# Nanobody substitutions against ribosomal protein S13

The target was ribosomal protein S13 from Bacteroidota.

Target sequence: MSLRRIILSIKDIQRLTGRSERQSRRILVAVRKKLGKQPRQPVSIQEYCRYTGLHEEDVARYLGIYE

Starting nanobody, numbered sequentially along the chain: QVQLVESGGGPVEAGGSLRLSCAASGRTFVITTMAWFRQAPGKEREFLSVLLWSSGSTSIADSVKGRFTMSRDPAKITVYLQMNGLKPEDTAVYYCAAIVGGFNEFEESDSVYGDWGQGTQVTVSS

Computed backbone of the complex, before any changes:
């Protein structure tokens, strides 16, 4: 499964960061703004990692996303 | 969970130098940004410097530019604050802070930093 097609949820950000639902939502809003996306537009794991500089493999492994 | 531990504080004479260290441990792969702040007695917490982990790029507050520099050791997941030409006005508790999982920008507001060290005291005597 391509990381381009896996949509990052608020729950994924909570698991990744250990932050509250509210703070994780704020992170997602900031990522959308930086990527030039509309509100509520989906953000893939690949896009999130491009914005944050986090390594896709580390993020995917931690979230349990394997093919 | 990221843990931050500062070290290197202490007493120093005016004109002297100190290097503070902040070692990160735990889930360090989620760190996007690390920063130094300080708080003097009776004052608000003051931003000093920030480092973007992906690039190593830094930004330094104007109030300390030319005297303080920030750097990192990526192998040790550690950032440093080199402080030269210290003055009594630099007396404060110095804090290391991190942003995880977002905000990969030169962020000066302490409200977006979710992980903080315990602080290390720097005392500059005349």
């Amino acid at each position: 499964m391509s990381l381009r097609r896996i949509i990052l949820s608020i729950k994924d950000i909570q698991r990744l960061t250990g932050r509250s639902e509210r703070q994780s939502r704020r992170i997602l809003v900031a990522v959308r703004k930086k990527l030039g996306k509309q509100p509520r537009q989906p953000v893939s794991i690949q896009e999130y990692c491009r914005y944050t500089g986090l390594h896709e493999e580390d993020v995917a492994r931690y979230l349990g996303i394997y093919e | 969970q990221v843990q931050l531990v500062e070290s290197g504080g202490g007493p120093v004479e005016a004109g002297g130098s100190l290097r503070l260290s902040c070692a990160a441990s735990g889930r360090t792969f989620v760190i996007t940004t690390m920063a130094w702040f300080r708080q003097a007695p009776g004052k608000e917490r003051e931003f000093l410097s920030v480092l973007l982990w992906s690039s190593g790029s830094t930004s330094i507050a104007d109030s300390v530019k030319g005297r303080f520099t920030m750097s990192r050791d990526p192998a040790k997941i550690t950032v440093y604050l080199q402080m030269n030409g210290l003055k009594p006005e630099d007396t404060a508790v110095y804090y290391c802070a991190a942003i995880v999982g977002g905000f990969n920008e030169f962020e000066e507001s302490d409200s977006v930093y979710g992980d903080w060290g315990q602080g290390t005291q720097v005392t500059v005597s005349s």

All structures and binding outcomes here were predicted computationally rather than measured.

## Valine 100 to aspartate, asparagine 104 to isoleucine

This double mutant was predicted to bind far less avidly than the starting design, the first incumbent. In CDR3, Val100 had rested against the target's Thr17, while Asn104 had touched target Thr52 and hydrogen-bonded to the backbone of Tyr51. Aspartate put a charge where a nonpolar contact had been, and isoleucine had no side-chain hydrogen bond to offer. No reliable pose emerged, and either substitution could have been responsible.

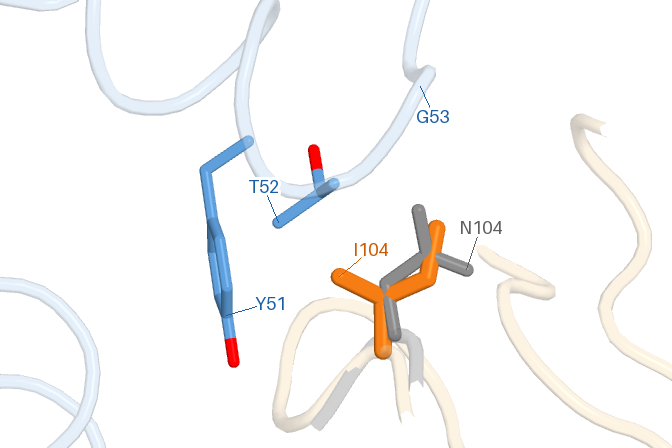
Asparagine 104 to isoleucine near target Tyr51, Thr52 and Gly53, with the old side chain gray, the new one orange and target residues blue. In every panel, a dashed line is a polar contact in that particular model; the text follows the consensus of the predictions, so the two can differ.

## Threonine 32 to arginine

My read on this substitution was a large predicted loss in affinity. Thr32, in CDR1, had nestled against the target's Thr52 and Leu54. The variant could not be placed with confidence, suggesting that a long, charged side chain fitted poorly there.

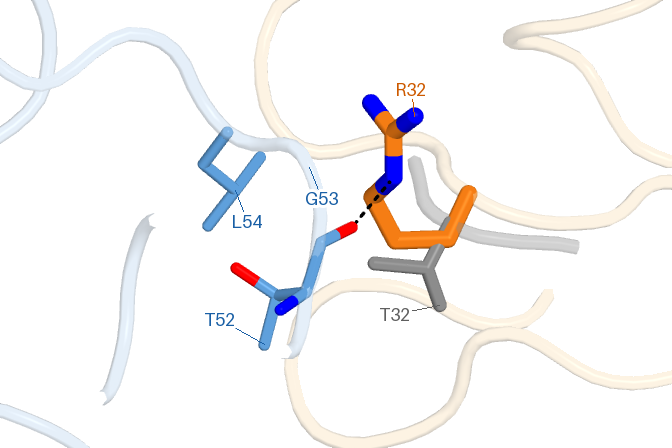
Threonine 32 to arginine beside target Thr52, Gly53 and Leu54.

## Glycine 114 to aspartate

I called this substitution neutral for predicted binding, and the incumbent stayed. Gly114 in CDR3 had only grazed the target's Arg19, whereas aspartate lay against it and formed a salt bridge. The cost of stripping water from the charges, or of losing glycine's flexibility, may have canceled the benefit.

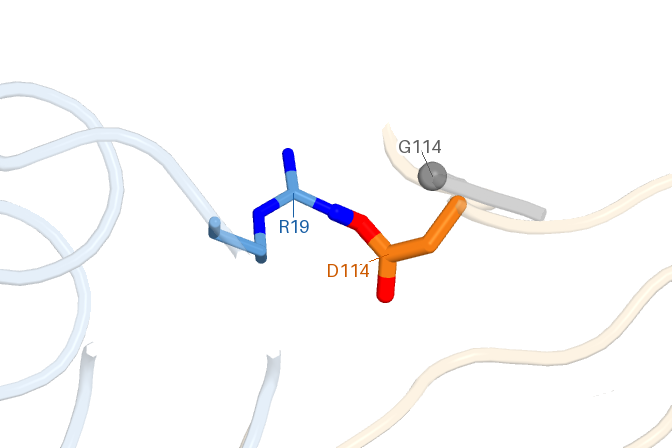
Glycine 114 to aspartate beside target Arg19.

## Valine 30 to phenylalanine, threonine 32 to asparagine, asparagine 104 to aspartate

What this variant did to predicted binding was reduce it sharply. It added bulk where Val30 had met target Leu16, removed the Thr32 methyl group near target Thr52 and Leu54, and replaced the Asn104 amide with an acid that could not donate a hydrogen bond. With no dependable pose, these effects could not be separated.

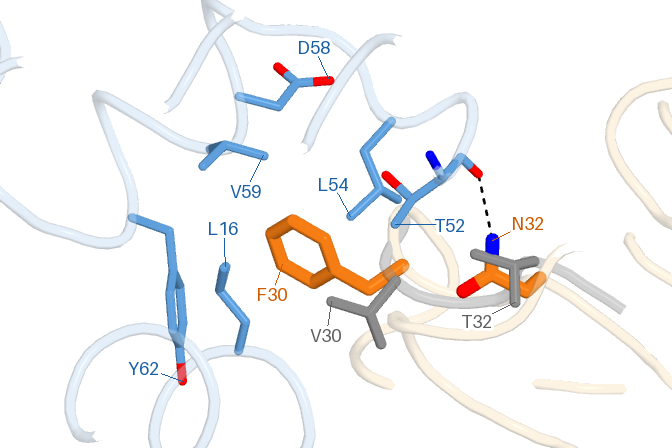
Valine 30 to phenylalanine and threonine 32 to asparagine near target Leu16, Thr52, Leu54 and Tyr62.

## Arginine 27 to tyrosine

With this substitution, the complex was expected to form less readily than the incumbent's. Arg27 in CDR1 had hydrogen-bonded to the target backbone at Arg15 and Leu16, and had both bonded to and leaned on Tyr62. Tyrosine kept only the packing against Tyr62, and the binder's Val30 also lost its contact with Leu16. Arginine's reach and hydrogen-bond donors apparently supplied something the ring could not.

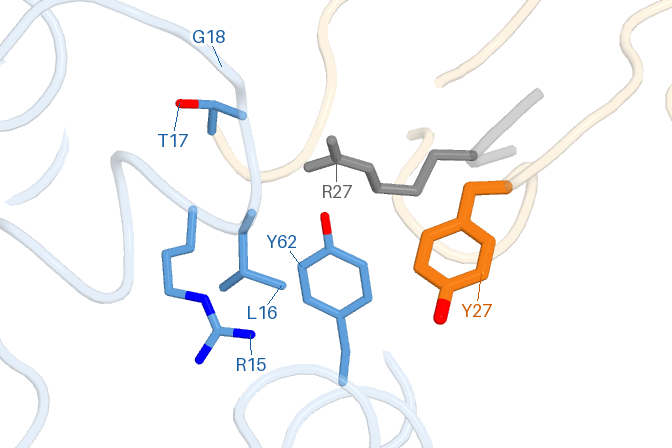
Arginine 27 to tyrosine near target Arg15, Leu16 and Tyr62.

## Phenylalanine 29 to tryptophan, isoleucine 99 to aspartate

This pair was a predicted gain for binding and became the incumbent. In CDR1, Trp29 kept phenylalanine's contacts with target Leu16, Asp58 and Tyr62, and its larger ring also reached Val59. In CDR3, Ile99 had made no lasting contact, but Asp99 formed a salt bridge with target Arg19.

Elsewhere, the binder's Phe103 picked up target Arg26, while Arg27 lost its bond to the target's Arg15 backbone and Val30 slipped off Leu16. Fuller packing and charge pairing were both plausible contributors, but neither was tested alone.

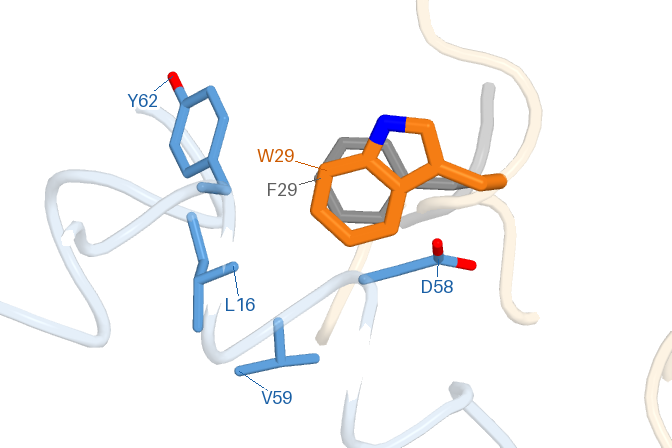
Phenylalanine 29 to tryptophan among target Leu16, Asp58, Val59 and Tyr62.

## Valine 112 to glutamate

This mutant was predicted to bind more avidly than the incumbent, and replaced it. Val112 in CDR3 had held target Arg19 through a backbone hydrogen bond. Glutamate retained that bond and added salt bridges to both Arg19 and Arg26. An acid long enough to engage both arginines probably suited this basic patch. Since Asp114 had paired with Arg19 to no apparent benefit, the placement of the charge seemed to matter.

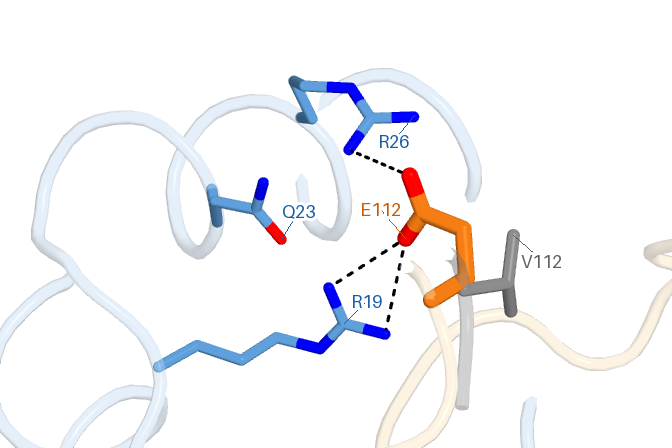
Valine 112 to glutamate near target Arg19, Gln23 and Arg26.

## Leucine 52 to arginine, glycine 102 to asparagine, phenylalanine 103 to isoleucine

My read on this trio was a probable gain in affinity, and it was carried forward as the incumbent. The binder's Leu52, in CDR2, had lacked a stable contact, whereas arginine hydrogen-bonded to the target backbone at Tyr51 and Thr52. In CDR3, Asn102 settled against target Ile27, which glycine had merely brushed. Phe103 had lain against target Arg19, Arg26, Ile27 and Ala30, but isoleucine sat among Ala30, Val31, Tyr51 and Thr52.

The binder's Asn104 gave up its contacts with target Tyr51 and Thr52, and Glu105 lost a hydrogen bond to Tyr51. The loop appeared to have rearranged, with Arg52 taking over the backbone bonding, so the credit belonged to the combination.

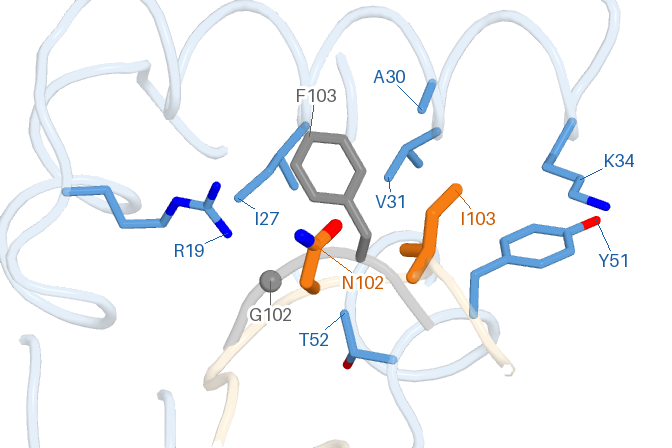
Phenylalanine 103 to isoleucine and glycine 102 to asparagine near target Ile27, Ala30, Val31, Tyr51 and Thr52.

## Asparagine 102 to tyrosine

I called this substitution a loser for predicted binding, by a wide margin. Tyrosine still touched target Ile27, and the binder's Ile103 gained a backbone hydrogen bond to Tyr51. However, Arg52 lost its bonds to the target backbone, and Thr32 lost contact with target Thr52. Glycine and asparagine had both been accommodated here, so the ring's bulk probably displaced neighboring contacts.

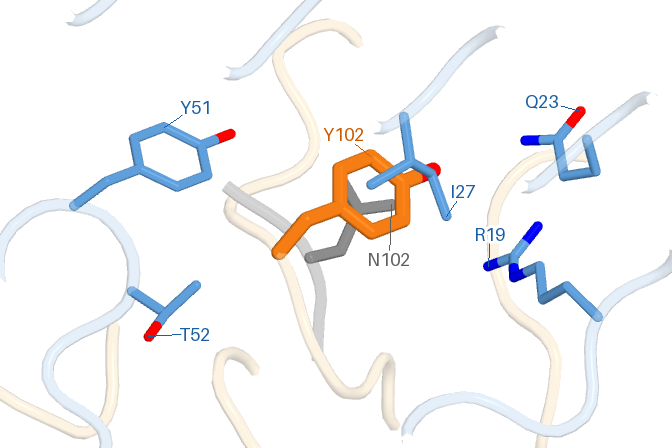
Asparagine 102 to tyrosine near target Gln23, Ile27, Tyr51 and Thr52.

## Tryptophan 29 to phenylalanine, isoleucine 103 to phenylalanine

What these reversions did to predicted binding was weaken it greatly. Phe29 no longer reached target Val59. Phe103 kept Tyr51 but traded target Ala30, Val31 and Thr52 for Lys34. The binder's Arg27 regained hydrogen bonds to the target's Arg15 backbone and Tyr62, and Ser54 touched target Gly53, but these evidently did not compensate. This step could not divide the loss between the two substitutions.

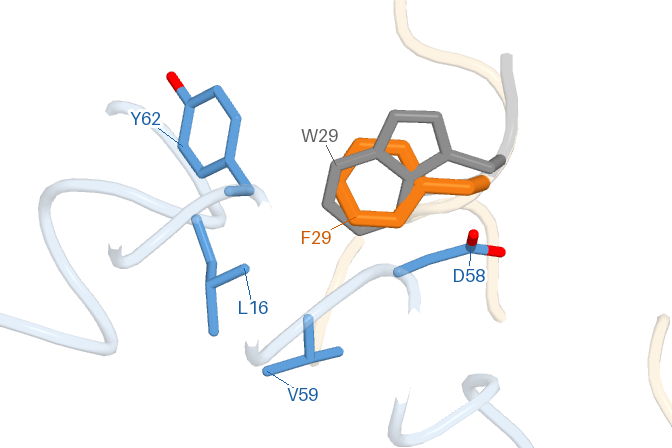
Tryptophan 29 to phenylalanine among target Leu16, Asp58, Val59 and Tyr62.

## Glycine 101 to arginine

With arginine here, the complex was expected to form far less readily. Gly101 in CDR3 had hydrogen-bonded through its backbone to target Tyr48, and the variant yielded no trustworthy pose. That close approach may have left no room for a long side chain, and the target's nearby Arg19 and Arg26 may also have repelled it.

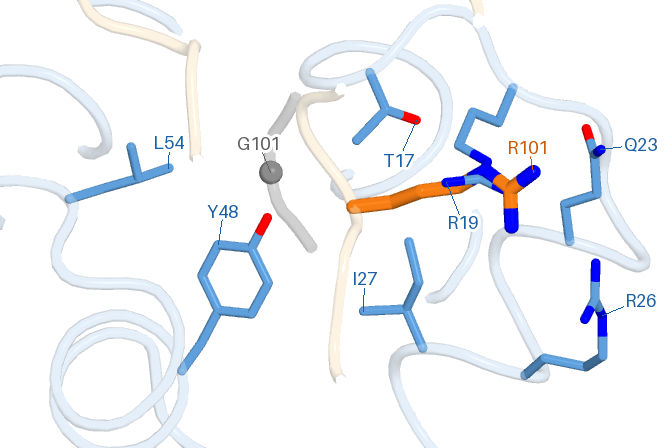
Glycine 101 to arginine, overlaid on the earlier design's pose, near target Thr17, Arg19, Arg26, Ile27 and Tyr48.

## Isoleucine 103 to phenylalanine

On its own, this substitution was a large predicted loss for binding. Phenylalanine lay against target Tyr51 and bonded to it through the backbone, but abandoned Ala30, Val31 and Thr52. The binder's Glu105 gained a salt bridge to target Lys34, while Arg52 lost its bond to target Thr52 and Glu112 its bridge to Arg19.

Earlier incumbents had carried Phe103, so the ring seemed to be a poor fit specifically alongside Arg52 and Asn102. This substitution could also have explained the whole loss in the double reversion, leaving Trp29's contribution unresolved.

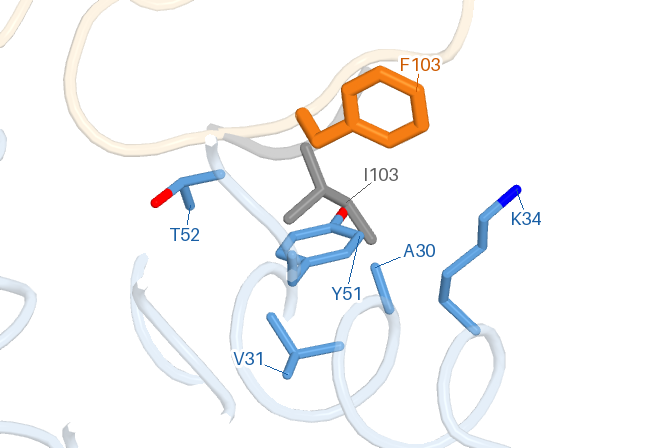
Isoleucine 103 to phenylalanine near target Ala30, Val31, Lys34, Tyr51 and Thr52.

## Glycine 101 to tyrosine

This mutant was predicted to bind far less avidly than the incumbent. No credible pose remained to show Gly101's backbone bond to target Tyr48. Because an uncharged ring had fared as badly as arginine, crowding or a need for glycine's backbone freedom was a likelier explanation than charge alone.

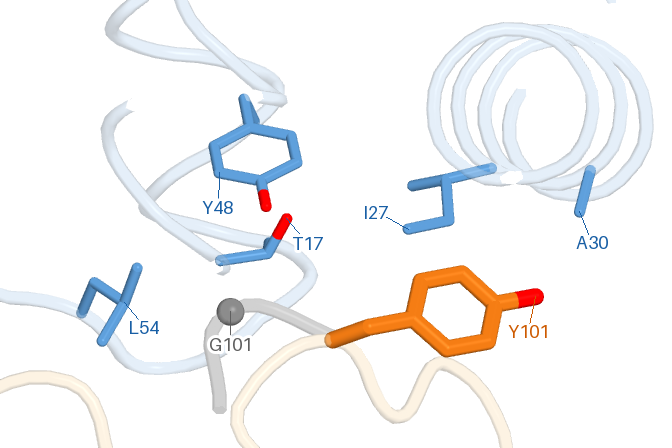
Glycine 101 to tyrosine near target Thr17, Ile27, Ala30, Tyr48 and Leu54.

## Isoleucine 31 to alanine

My read on this substitution was a steep drop in predicted affinity. The binder's Ile31 had only skimmed target Leu54, yet the variant could not be positioned reliably. So faint a contact did not explain the result. Ile31 may instead have supported the shape of CDR1.

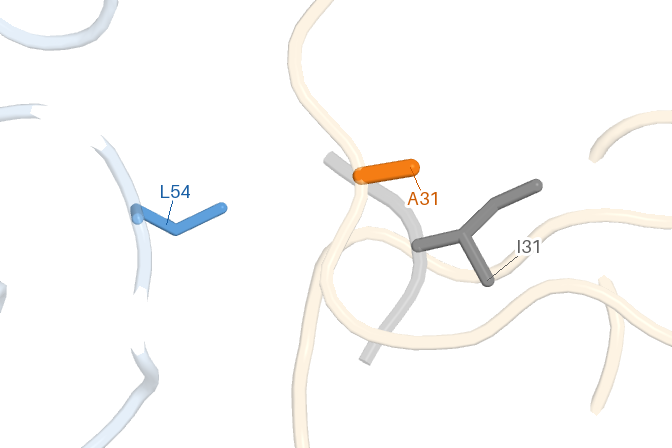
Isoleucine 31 to alanine beside target Leu54.

## Threonine 32 to valine, glutamate 112 to phenylalanine

I called this pair a heavy loser for predicted binding. Valine kept threonine's shape but removed its hydroxyl near target Thr52 and Leu54. Phenylalanine could not replace Glu112's salt bridges to target Arg19 and Arg26. No convincing pose was found, and although the lost charge was a natural suspect, neither substitution was isolated.

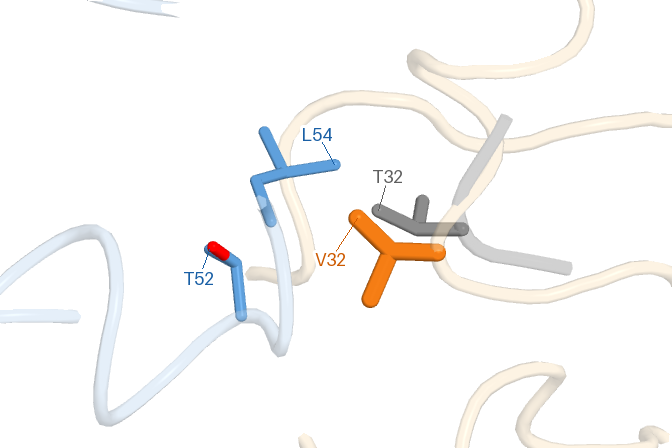
Threonine 32 to valine beside target Thr52 and Leu54.

## Isoleucine 103 to tyrosine

What this variant did to predicted binding was cut it substantially. Tyrosine lay against target Lys34 and Tyr51, leaving Ala30, Val31 and Thr52, and the binder's Arg52 lost its hydrogen bonds to the target backbone. As with phenylalanine, the ring seemed unable to occupy isoleucine's site in this loop arrangement.

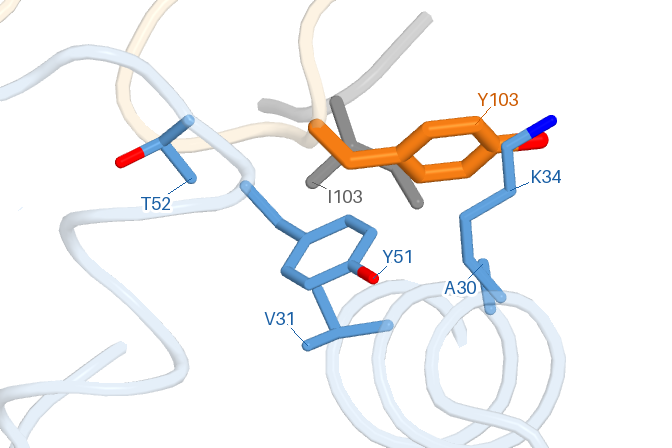
Isoleucine 103 to tyrosine near target Ala30, Val31, Lys34, Tyr51 and Thr52.

## Valine 30 to threonine, arginine 52 to tyrosine, isoleucine 103 to proline

With these substitutions, the complex was expected to form much less readily. The binder's Val30 had been only lightly touching target Leu16 and Leu54. Tyr52 removed the arginine that had bonded to the target backbone, and Pro103 shortened a well-packed side chain while constraining CDR3. The pose became too uncertain to assign blame.

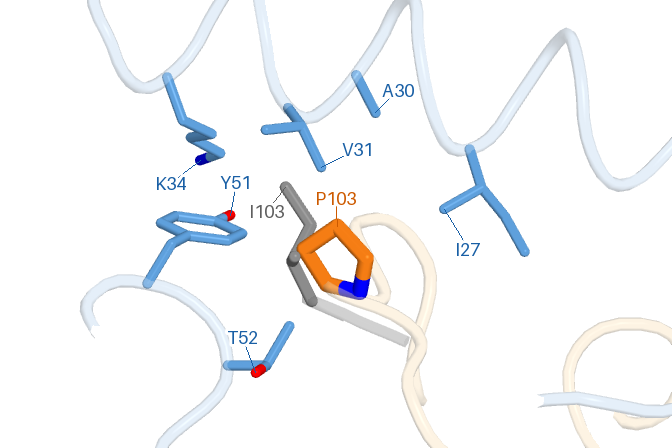
Isoleucine 103 to proline near target Ile27, Ala30, Val31, Tyr51 and Thr52.

## The final design and what the target favored

The best design combined phenylalanine 29 to tryptophan, leucine 52 to arginine, isoleucine 99 to aspartate, glycine 102 to asparagine, phenylalanine 103 to isoleucine and valine 112 to glutamate. It was predicted to bind far better than the start, with a confidently modeled interface.

Final sequence: QVQLVESGGGPVEAGGSLRLSCAASGRTWVITTMAWFRQAPGKEREFLSVLRWSSGSTSIADSVKGRFTMSRDPAKITVYLQMNGLKPEDTAVYYCAADVGNINEFEESDSEYGDWGQGTQVTVSS

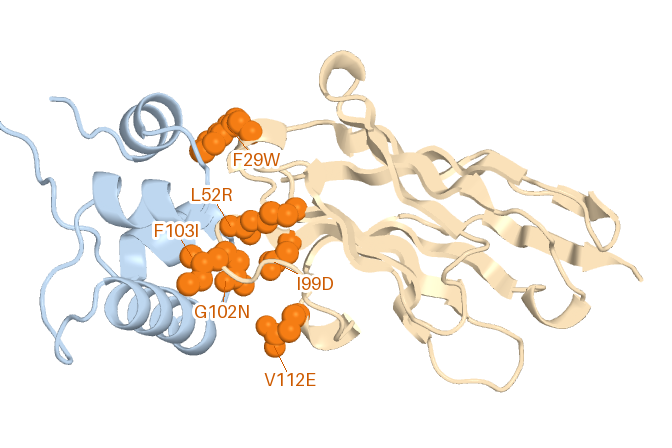
The final complex, with the target pale blue, the binder pale orange and side chains that differ from the start as orange spheres.

In CDR1, the predictions favored Arg27 as a donor to the target's Leu16 backbone, a large aromatic at position 29 against target Leu16, Val59 and Tyr62, and a compact Thr32 against target Thr52 and Leu54. In CDR2, the favored design used Arg52 to bond to the target backbone at Tyr51 and Thr52.

In CDR3, they favored acids facing the target's Arg19 and Arg26, with firmer evidence for Glu112 than for Asp99. The loop's other contacts came from Val100 on target Thr17, Gly101 bonded to Tyr48, a modest-sized Asn102 on Ile27, and a branched, aliphatic Ile103 among Ala30, Val31, Tyr51 and Thr52.

The predictions argued against bulky side chains at binder positions 32, 101 and 102, against replacing Arg27 with tyrosine or trimming Ile31, and against an aromatic ring at 103 once Arg52 and Asn102 were in place.